# Minibinder design review: SFRICE_003686

The target is SFRICE_003686, from Noctuidae.

Target sequence: MLQYNGTFVEFLPRGPRSQTSEYLERARGWDGLLVRAAARDYLALRGAARALHACLSPTAHPREVTYQETERSEAVFRSRVLCLPLYTVLLAGDAAAAQLLQLAGDNALPALTHLPFHDPRLHLQMIEVEFTDNAVRNKTTQFLLSKNYTVAASFDSSVMYALNNATIH

Starting binder sequence: SKVEDAVVFARLLLPFSVFLTPQQIKNSLEEQIQIAEESPPPFPPELKKIFEELYEKVEDPEFKDLLRKYIKKLEKMQ

Modelled complex:
Amino acid sequence: MLQYNGTFVEFLPRGPRSQTSEYLERARGWDGLLVRAAARDYLALRGAARALHACLSPTAHPREVTYQETERSEAVFRSRVLCLPLYTVLLAGDAAAAQLLQLAGDNALPALTHLPFHDPRLHLQMIEVEFTDNAVRNKTTQFLLSKNYTVAASFDSSVMYALNNATIH
Amino acid sequence: SKVEDAVVFARLLLPFSVFLTPQQIKNSLEEQIQIAEESPPPFPPELKKIFEELYEKVEDPEFKDLLRKYIKKLEKMQ
């Protein structure tokens, strides 16, 4: 049976709430954290899950940046946003043992490299990473394979990585 | 919609099946069949493709038979 009452973290730079976390919350009783860097997308988030306006830090340190939203060749919308280390966000959201973490954007791999995979508080069952670049996809796959993950599924624009030691309790 | 839920479910079942026992996979498929019966066709071809991939990953003969029946049902509902 697909798990009920799990925890998701949807940490994406932009976009509406994904169908995945919406389904898991509504149909499977999951709870979790929704994070967006784009201010307008953060403000548009709906549901019972907690929402955070933040971007993914590529380092172990927080940093404030100007986040630019563009539409083709038109005028841009700019906002200030705090970029936070991934583990900081996971701890703040009580999600260091999440069943599903979704990441995207240029900072996904660097942020993953700063996770303390040996820390017993960190137990991410499934990690999904969205990619636009095959080289980044390959590097991310090699990195996560080195951290006891396997490729559980590959889709057109993302890969699902499963933690290799399936824990039964 | 129920159709959209079925696609999302299939996309989750495929990778999460590595953590599931044969009985848990069977229970999840039975839930999916119930959802399909509550929803009219057509179903996206992507749904059938995902279950065909799951069919290749499952080694239990009883589950292969269940998946085969469901895949044929999806073909008729397109």

All structures and outcomes here are computed predictions, and none has been measured in an assay.

## The hydrophobic face of helix 1 and its polar flanks

Mutating the binder's phenylalanine 9 to valine, phenylalanine 16 to methionine and phenylalanine 19 to lysine is expected to weaken the complex greatly. In the parent sequence, Phe9 lies against target Leu2, Tyr23 and Arg28, Phe16 against Leu2 and Met126, and Phe19 against a patch including Met126 and Ala162. The mutant cannot be placed reliably, perhaps because it loses these aromatic rings and brings a charge to a largely nonpolar surface.

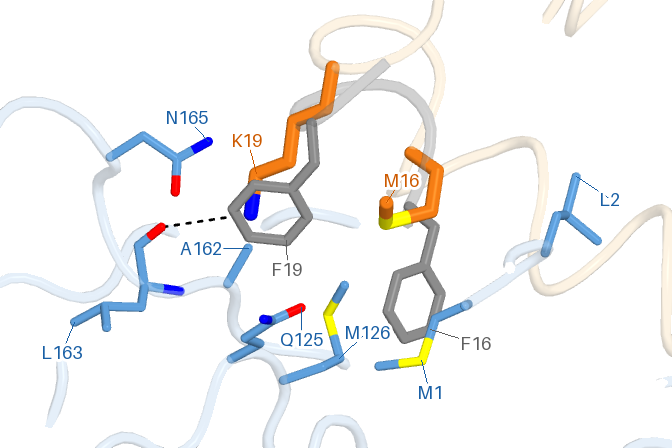
Phenylalanine 19 to lysine and phenylalanine 16 to methionine near target Leu2, Gln125 and Met126, with old side chains gray, new ones orange and target residues blue. Throughout, dashed lines are the polar contacts of just the one model drawn; some don't hold up in repeat predictions, and the text doesn't count them.

Versus the parent sequence, the mutant with proline 15 to isoleucine, phenylalanine 16 to alanine and glutamate 31 to isoleucine is predicted to be a far weaker binder. Pro15 sits against target Met126, Ala152, Ala153 and Met160, while Glu31 on helix 2 forms a salt bridge with target Arg28. No dependable pose emerges. Isoleucine may crowd the proline's site, alanine cannot fill the space of a ring, and the charge pair is no longer possible.

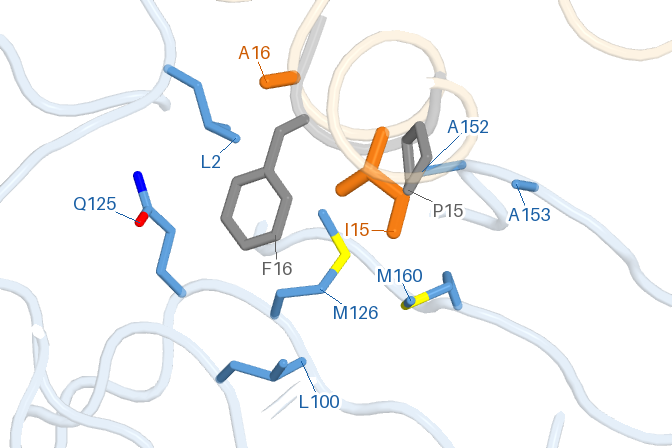
Proline 15 to isoleucine and phenylalanine 16 to alanine, overlaid on the parent's pose near target Leu2, Met126 and Met160.

The mutant with phenylalanine 9 to methionine, arginine 11 to threonine and glutamate 31 to methionine is expected to show much weaker binding than the parent sequence. Its position on the target is unresolved. Threonine is probably too short to replace Arg11 against target Phe155, and methionine at 31 offers target Arg28 no countercharge. The effect of losing the Phe9 ring cannot be separated from these.

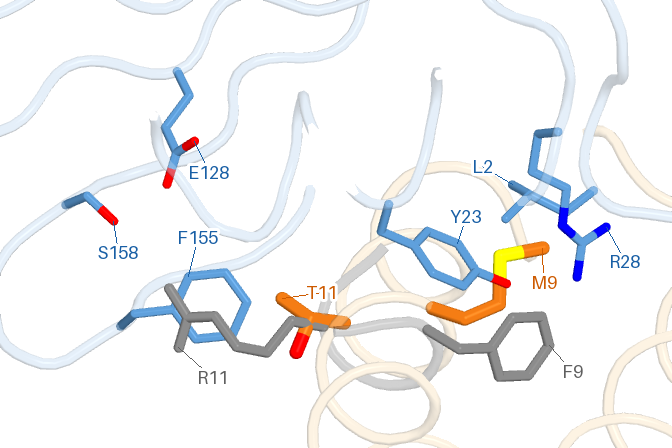
Phenylalanine 9 to methionine and arginine 11 to threonine, overlaid on the parent's pose near target Tyr23, Arg28 and Phe155.

Checked in silico, aspartate 5 to asparagine with leucine 20 to alanine and glutamate 31 to leucine looks like a large downgrade. The parent's Asp5 rests against target Tyr23 and pairs with Arg26, while Leu20 only grazes target Met1. The mutant has no reliable placement. Removing the acidic partners of both target Arg26 and Arg28 is a plausible cause.

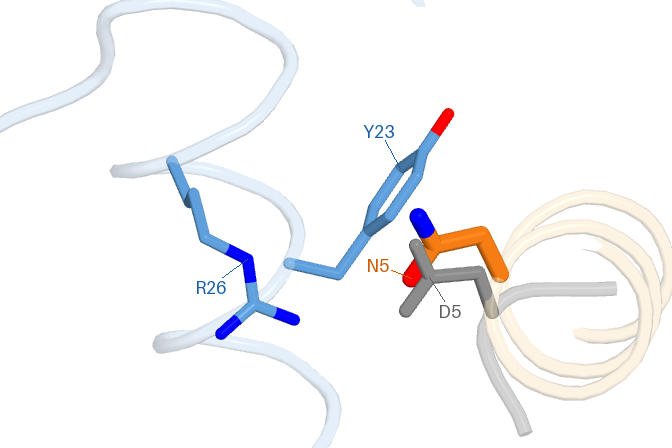
Aspartate 5 to asparagine beside target Tyr23 and Arg26.

With phenylalanine 9 to tyrosine, leucine 12 to glutamine and proline 15 to asparagine, predicted affinity falls sharply from that of the parent sequence. The parent's Leu12 nestles among target Leu2, Thr20, Tyr23 and Leu24. Each mutation adds a polar group to a largely hydrophobic contact, and the cost of shedding water there may explain why no convincing complex is predicted.

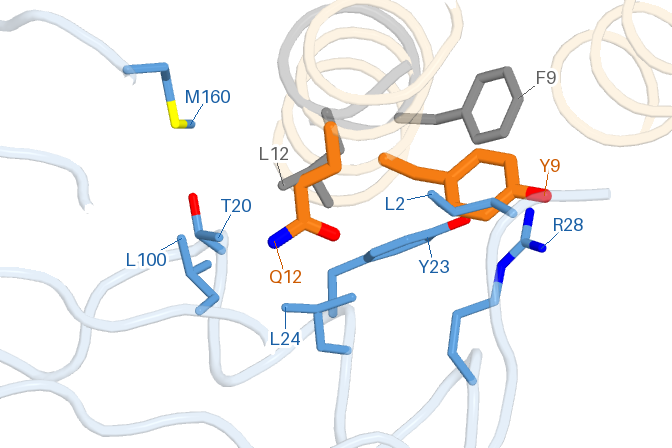
Leucine 12 to glutamine and phenylalanine 9 to tyrosine, overlaid on the parent's pose near target Leu2, Tyr23 and Leu24.

## Around the target's N-terminus and Ala152

Mutating valine 8 to threonine, proline 15 to glycine and leucine 20 to methionine is expected to strengthen the complex. Thr8 keeps valine's contact with target Tyr23 but lets go of Gln19, which the binder's Glu4 now meets. Gly15 only brushes the target residues that proline pressed against, while Met20 makes fuller contact with target Met1. The flexible methionine may fit the target's N-terminus better, and glycine may let helix 1 settle differently, but neither is tested alone. This mutant becomes the parent sequence.

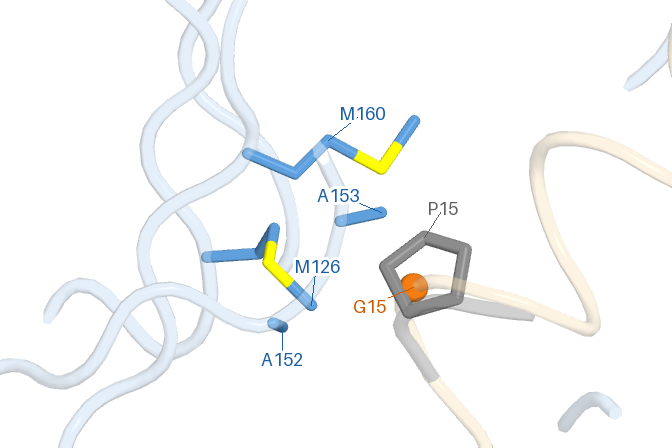
Proline 15 to glycine facing target Met126, Ala152, Ala153 and Met160.

Versus the parent sequence, the mutant with leucine 13 to isoleucine, methionine 20 to phenylalanine and serine 28 to glycine is predicted to be a much weaker binder. Ile13 gains a contact with target Met1, and Phe20 reaches Leu2 as well as Met1. Gly28 loses the serine's hydrogen bond to the backbone of target Met1. The added contacts do not explain the result; the lost bond, or a helix 2 loosened by glycine, may outweigh them.

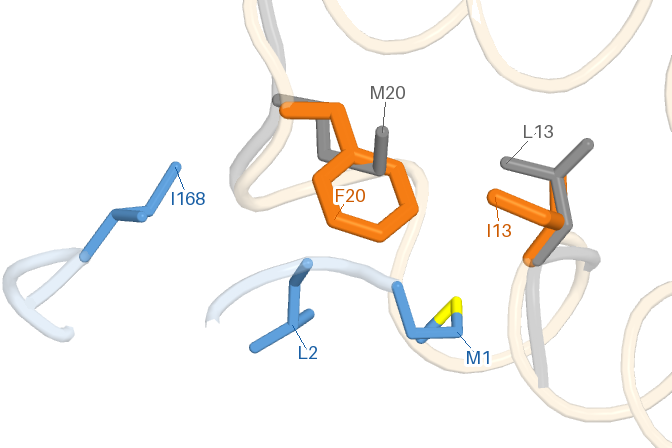
Methionine 20 to phenylalanine and leucine 13 to isoleucine near target Met1 and Leu2.

The mutant with valine 18 to proline, serine 28 to leucine and proline 44 to glycine is expected to show much stronger binding than the parent sequence. Leu28 trades the hydrogen bond to target Met1 for a nonpolar contact with Leu2, and the binder's Phe16 now reaches Met1 too. Pro18 touches target Ala152 more lightly than valine does, the binder's Lys57 loses its hydrogen bond to that residue's backbone, and position 44 stays off the interface. Better burial of the target's N-terminus may be the reason, though no single mutation can take the credit. All three carry forward into the parent sequence.

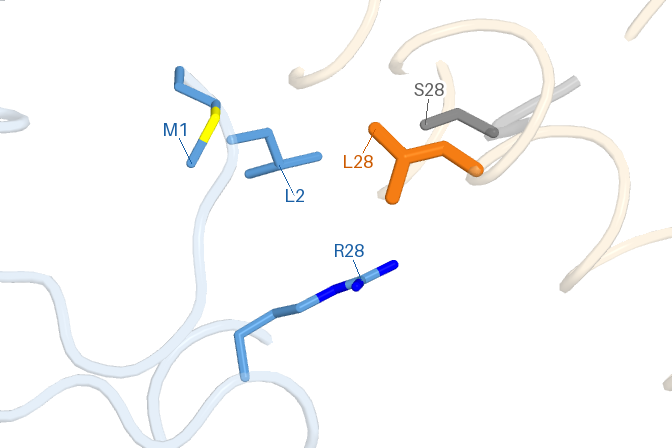
Serine 28 to leucine near target Met1, Leu2 and Arg28.

## Positions away from the target

Checked in silico, valine 7 to threonine with alanine 10 to leucine and lysine 49 to glutamate looks like a downgrade. None of these positions holds a lasting contact with the target, before or after. Even so, the binder's Leu12 and Leu28 lose target Leu2, while Phe9, no longer a steady contact in the parent, meets target Leu2, Tyr23 and Arg28. This suggests an indirect shift in how the helices sit.

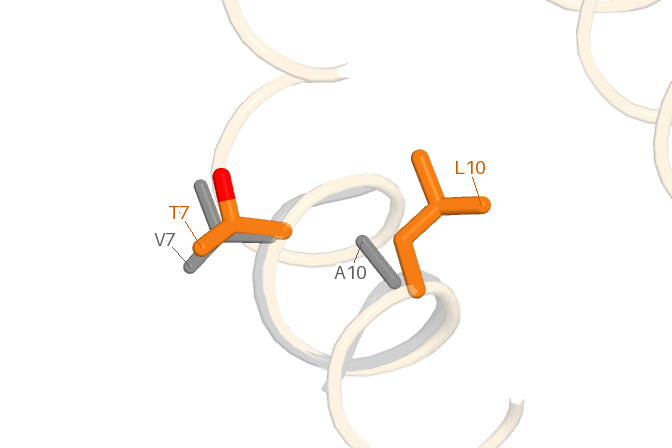
Valine 7 to threonine and alanine 10 to leucine, with no target residue close enough to draw.

With valine 3 to isoleucine, alanine 10 to leucine and proline 40 to aspartate, predicted affinity is lower than that of the parent sequence. These sites also lie off the interface, and the only contact change, the binder's Phe9 meeting target Tyr23, does not explain the decline. Leu10 is shared with the previous mutant, so its bulk may disturb the binder's own fold.

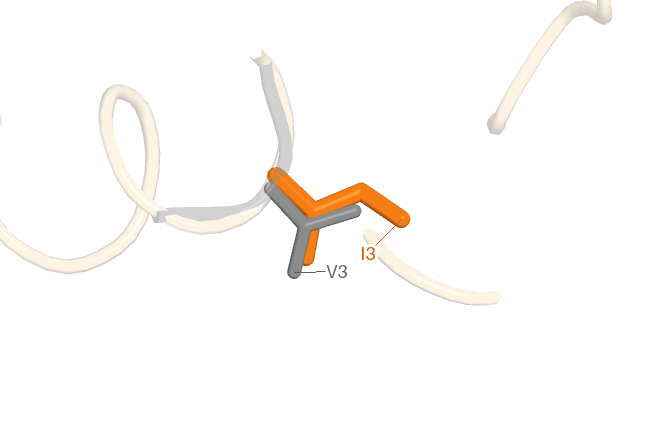
Valine 3 to isoleucine, with no target residue close enough to draw.

## The central patch and the Arg28 and Phe155 edges

Mutating phenylalanine 16 to tyrosine, methionine 20 to phenylalanine and glutamate 31 to glutamine is expected to weaken the complex greatly. Tyr16 donates or accepts a hydrogen bond at the backbone of target Gln99 and keeps Gln125 and Met126, but leaves Met1 and Leu2. Phe20 retains methionine's partners, Gln31 merely skims target Arg28, and the binder's Phe19 loses target Leu163. The new hydrogen bond seems a poor exchange for nonpolar contact and a salt bridge.

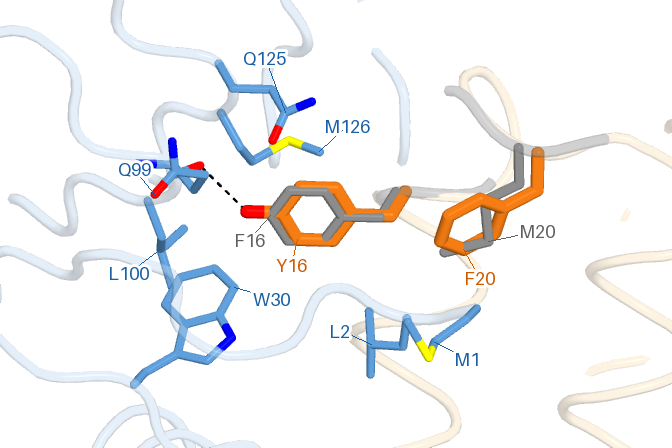
Phenylalanine 16 to tyrosine and methionine 20 to phenylalanine near target Met1, Leu2, Gln99 and Met126.

Versus the parent sequence, the mutant with glutamate 4 to arginine, arginine 11 to alanine and leucine 12 to phenylalanine is predicted to be a far weaker binder. Glu4 is by now only marginally in touch with target Gln19, but Arg11 both lies against target Phe155 and forms a salt bridge with Glu128. Alanine can do neither, and phenylalanine may overfill the site of Leu12. The prediction settles on no trustworthy arrangement.

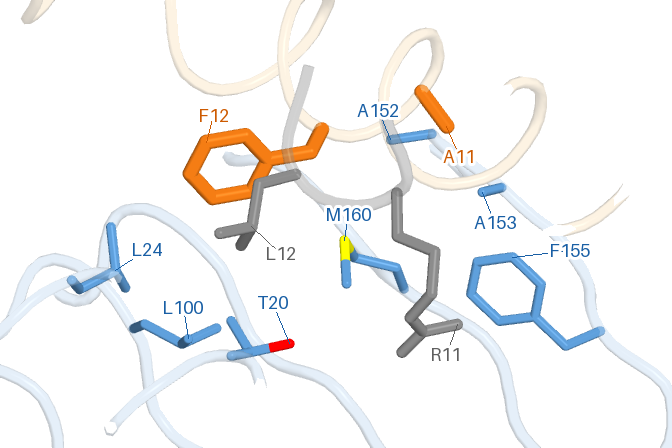
Leucine 12 to phenylalanine and arginine 11 to alanine near target Thr20, Leu24 and Phe155.

The mutant with leucine 14 to methionine, methionine 20 to arginine and glutamate 31 to aspartate is expected to show much weaker binding than the parent sequence. Met14 keeps leucine's contacts with target Ala153 and Phe155. Arg20 gives up target Met1 and only grazes Leu2 and Gln3, and the binder's Phe16 loses Met1 as well. Asp31 keeps the negative charge but not the salt bridge to target Arg28, suggesting that glutamate's extra length matters.

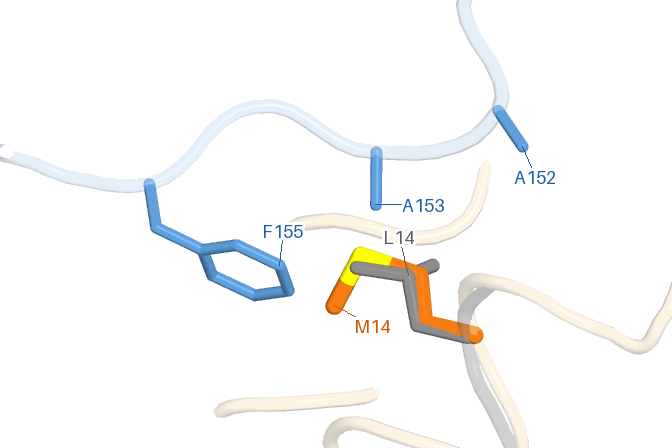
Leucine 14 to methionine beside target Ala152, Ala153 and Phe155.

Checked in silico, arginine 11 to glutamine with phenylalanine 19 to tryptophan and glutamate 31 to asparagine looks like a severe downgrade. The mutant's placement is uncertain. Neutral amides cannot reproduce the salt bridges to target Glu128 and Arg28, and tryptophan may fit poorly where Phe19 meets target Gln125, Ala162 and Leu163.

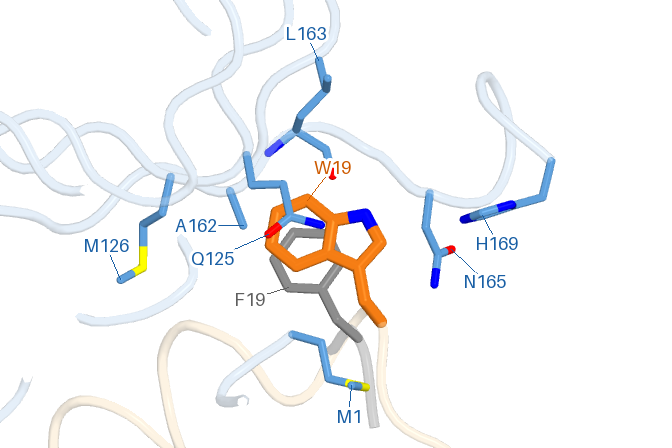
Phenylalanine 19 to tryptophan near target Gln125, Ala162 and Leu163.

With aspartate 5 to glutamine, phenylalanine 16 to valine and methionine 20 to arginine, predicted affinity drops steeply from that of the parent sequence. No credible pose is found. Glutamine would relieve Asp5's like-charge approach to target Glu22 but forfeit its salt bridge with Arg26. A smaller Val16 and a charged Arg20 probably leave target Met1 and Leu2 poorly covered.

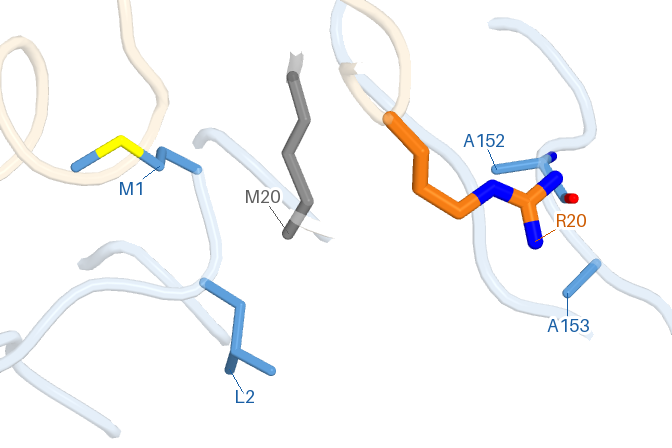
Methionine 20 to arginine, overlaid on the parent's pose near target Met1 and Leu2.

Mutating arginine 11 to leucine, phenylalanine 19 to valine and glutamate 31 to glutamine is expected to weaken the complex severely. The mutant cannot be positioned with any certainty. Leucine might still touch target Phe155, but the charge pairs with Glu128 and Arg28 are both ruled out, and valine probably falls short of the surface Phe19 covers.

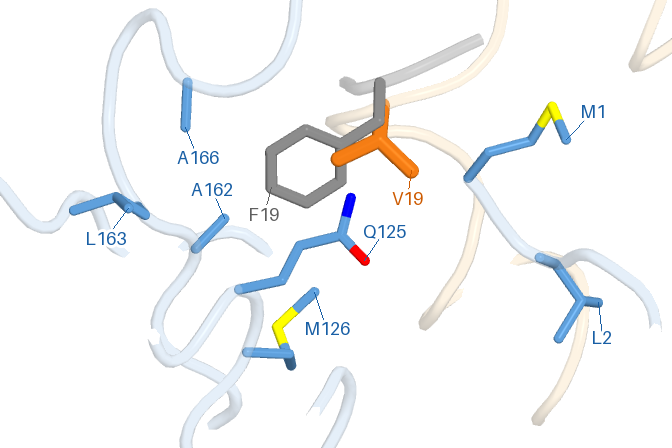
Phenylalanine 19 to valine, overlaid on the parent's pose near target Gln125, Ala162 and Leu163.

Versus the parent sequence, the mutant with threonine 8 to valine, glycine 15 to proline and leucine 28 to serine is predicted to be a much weaker binder. These restore starting residues: Val8 regains target Gln19, and Pro15 again presses against target Met126, Ala152, Ala153 and Met160. However, the binder's Leu14 loses target Ala153 and Phe155, and Ser28 gives up Leu2 without recovering its hydrogen bond. Proline may prop the helix away from the target, though the loss of Leu28 could matter as much.

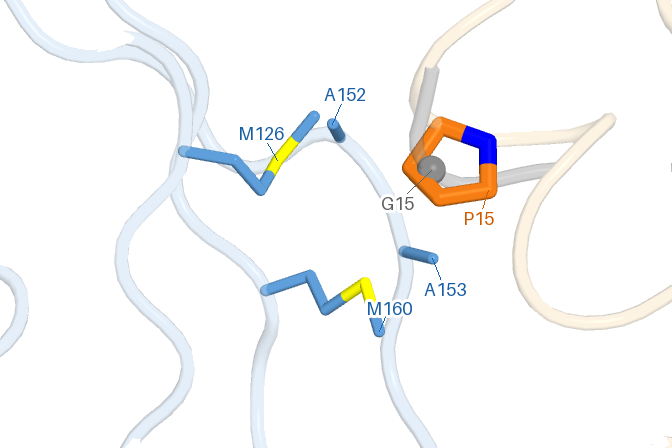
Glycine 15 to proline facing target Met126, Ala152, Ala153 and Met160.

## What the target wants from a binder

The best design carries valine 8 to threonine, proline 15 to glycine, valine 18 to proline, leucine 20 to methionine, serine 28 to leucine and proline 44 to glycine. It has a confidently modelled interface and is predicted to bind far better than the start.

Final binder sequence: SKVEDAVTFARLLLGFSPFMTPQQIKNLLEEQIQIAEESPPPFGPELKKIFEELYEKVEDPEFKDLLRKYIKKLEKMQ

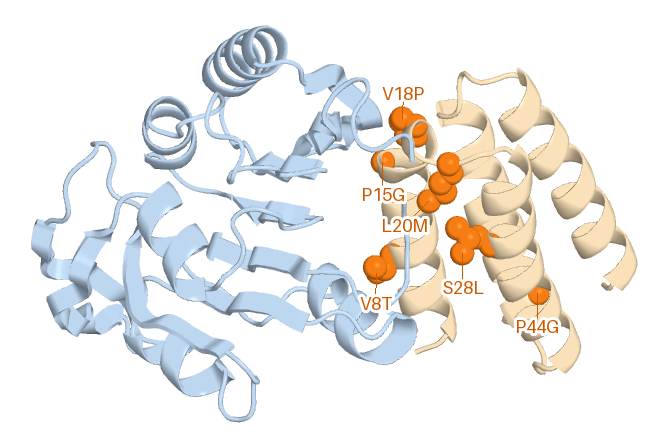
The whole final complex, with the target pale blue, the binder pale orange and side chains that differ from the start as orange spheres.

Every mutant combines several mutations, so preferences at single positions remain inferences. The predictions favor nonpolar cover for the target's N-terminus, with binder Phe16 and Met20 on Met1 and Leu2, and Leu12 and Leu28 also on Leu2. Along helix 1, they favor leucine at 12 against target Tyr23 and Leu24, an aliphatic chain at 14 against Ala153 and Phe155, and phenylalanine at 19 against Gln125, Ala162 and Leu163. Threonine at 8, beside target Tyr23, and glycine at 15 suit the best design.

Around this core, the predictions favor charge pairs: binder Asp5 with target Arg26, binder Arg11 with target Glu128, and binder Glu31 with target Arg28. They argue against neutralizing these side chains or shortening Glu31, replacing Leu12, Phe16 or Phe19, placing an aromatic or charged residue at 20, and enlarging Ala10. An added contact or hydrogen bond appears to be worth little if it comes at the expense of the existing hydrophobic fit and salt bridges.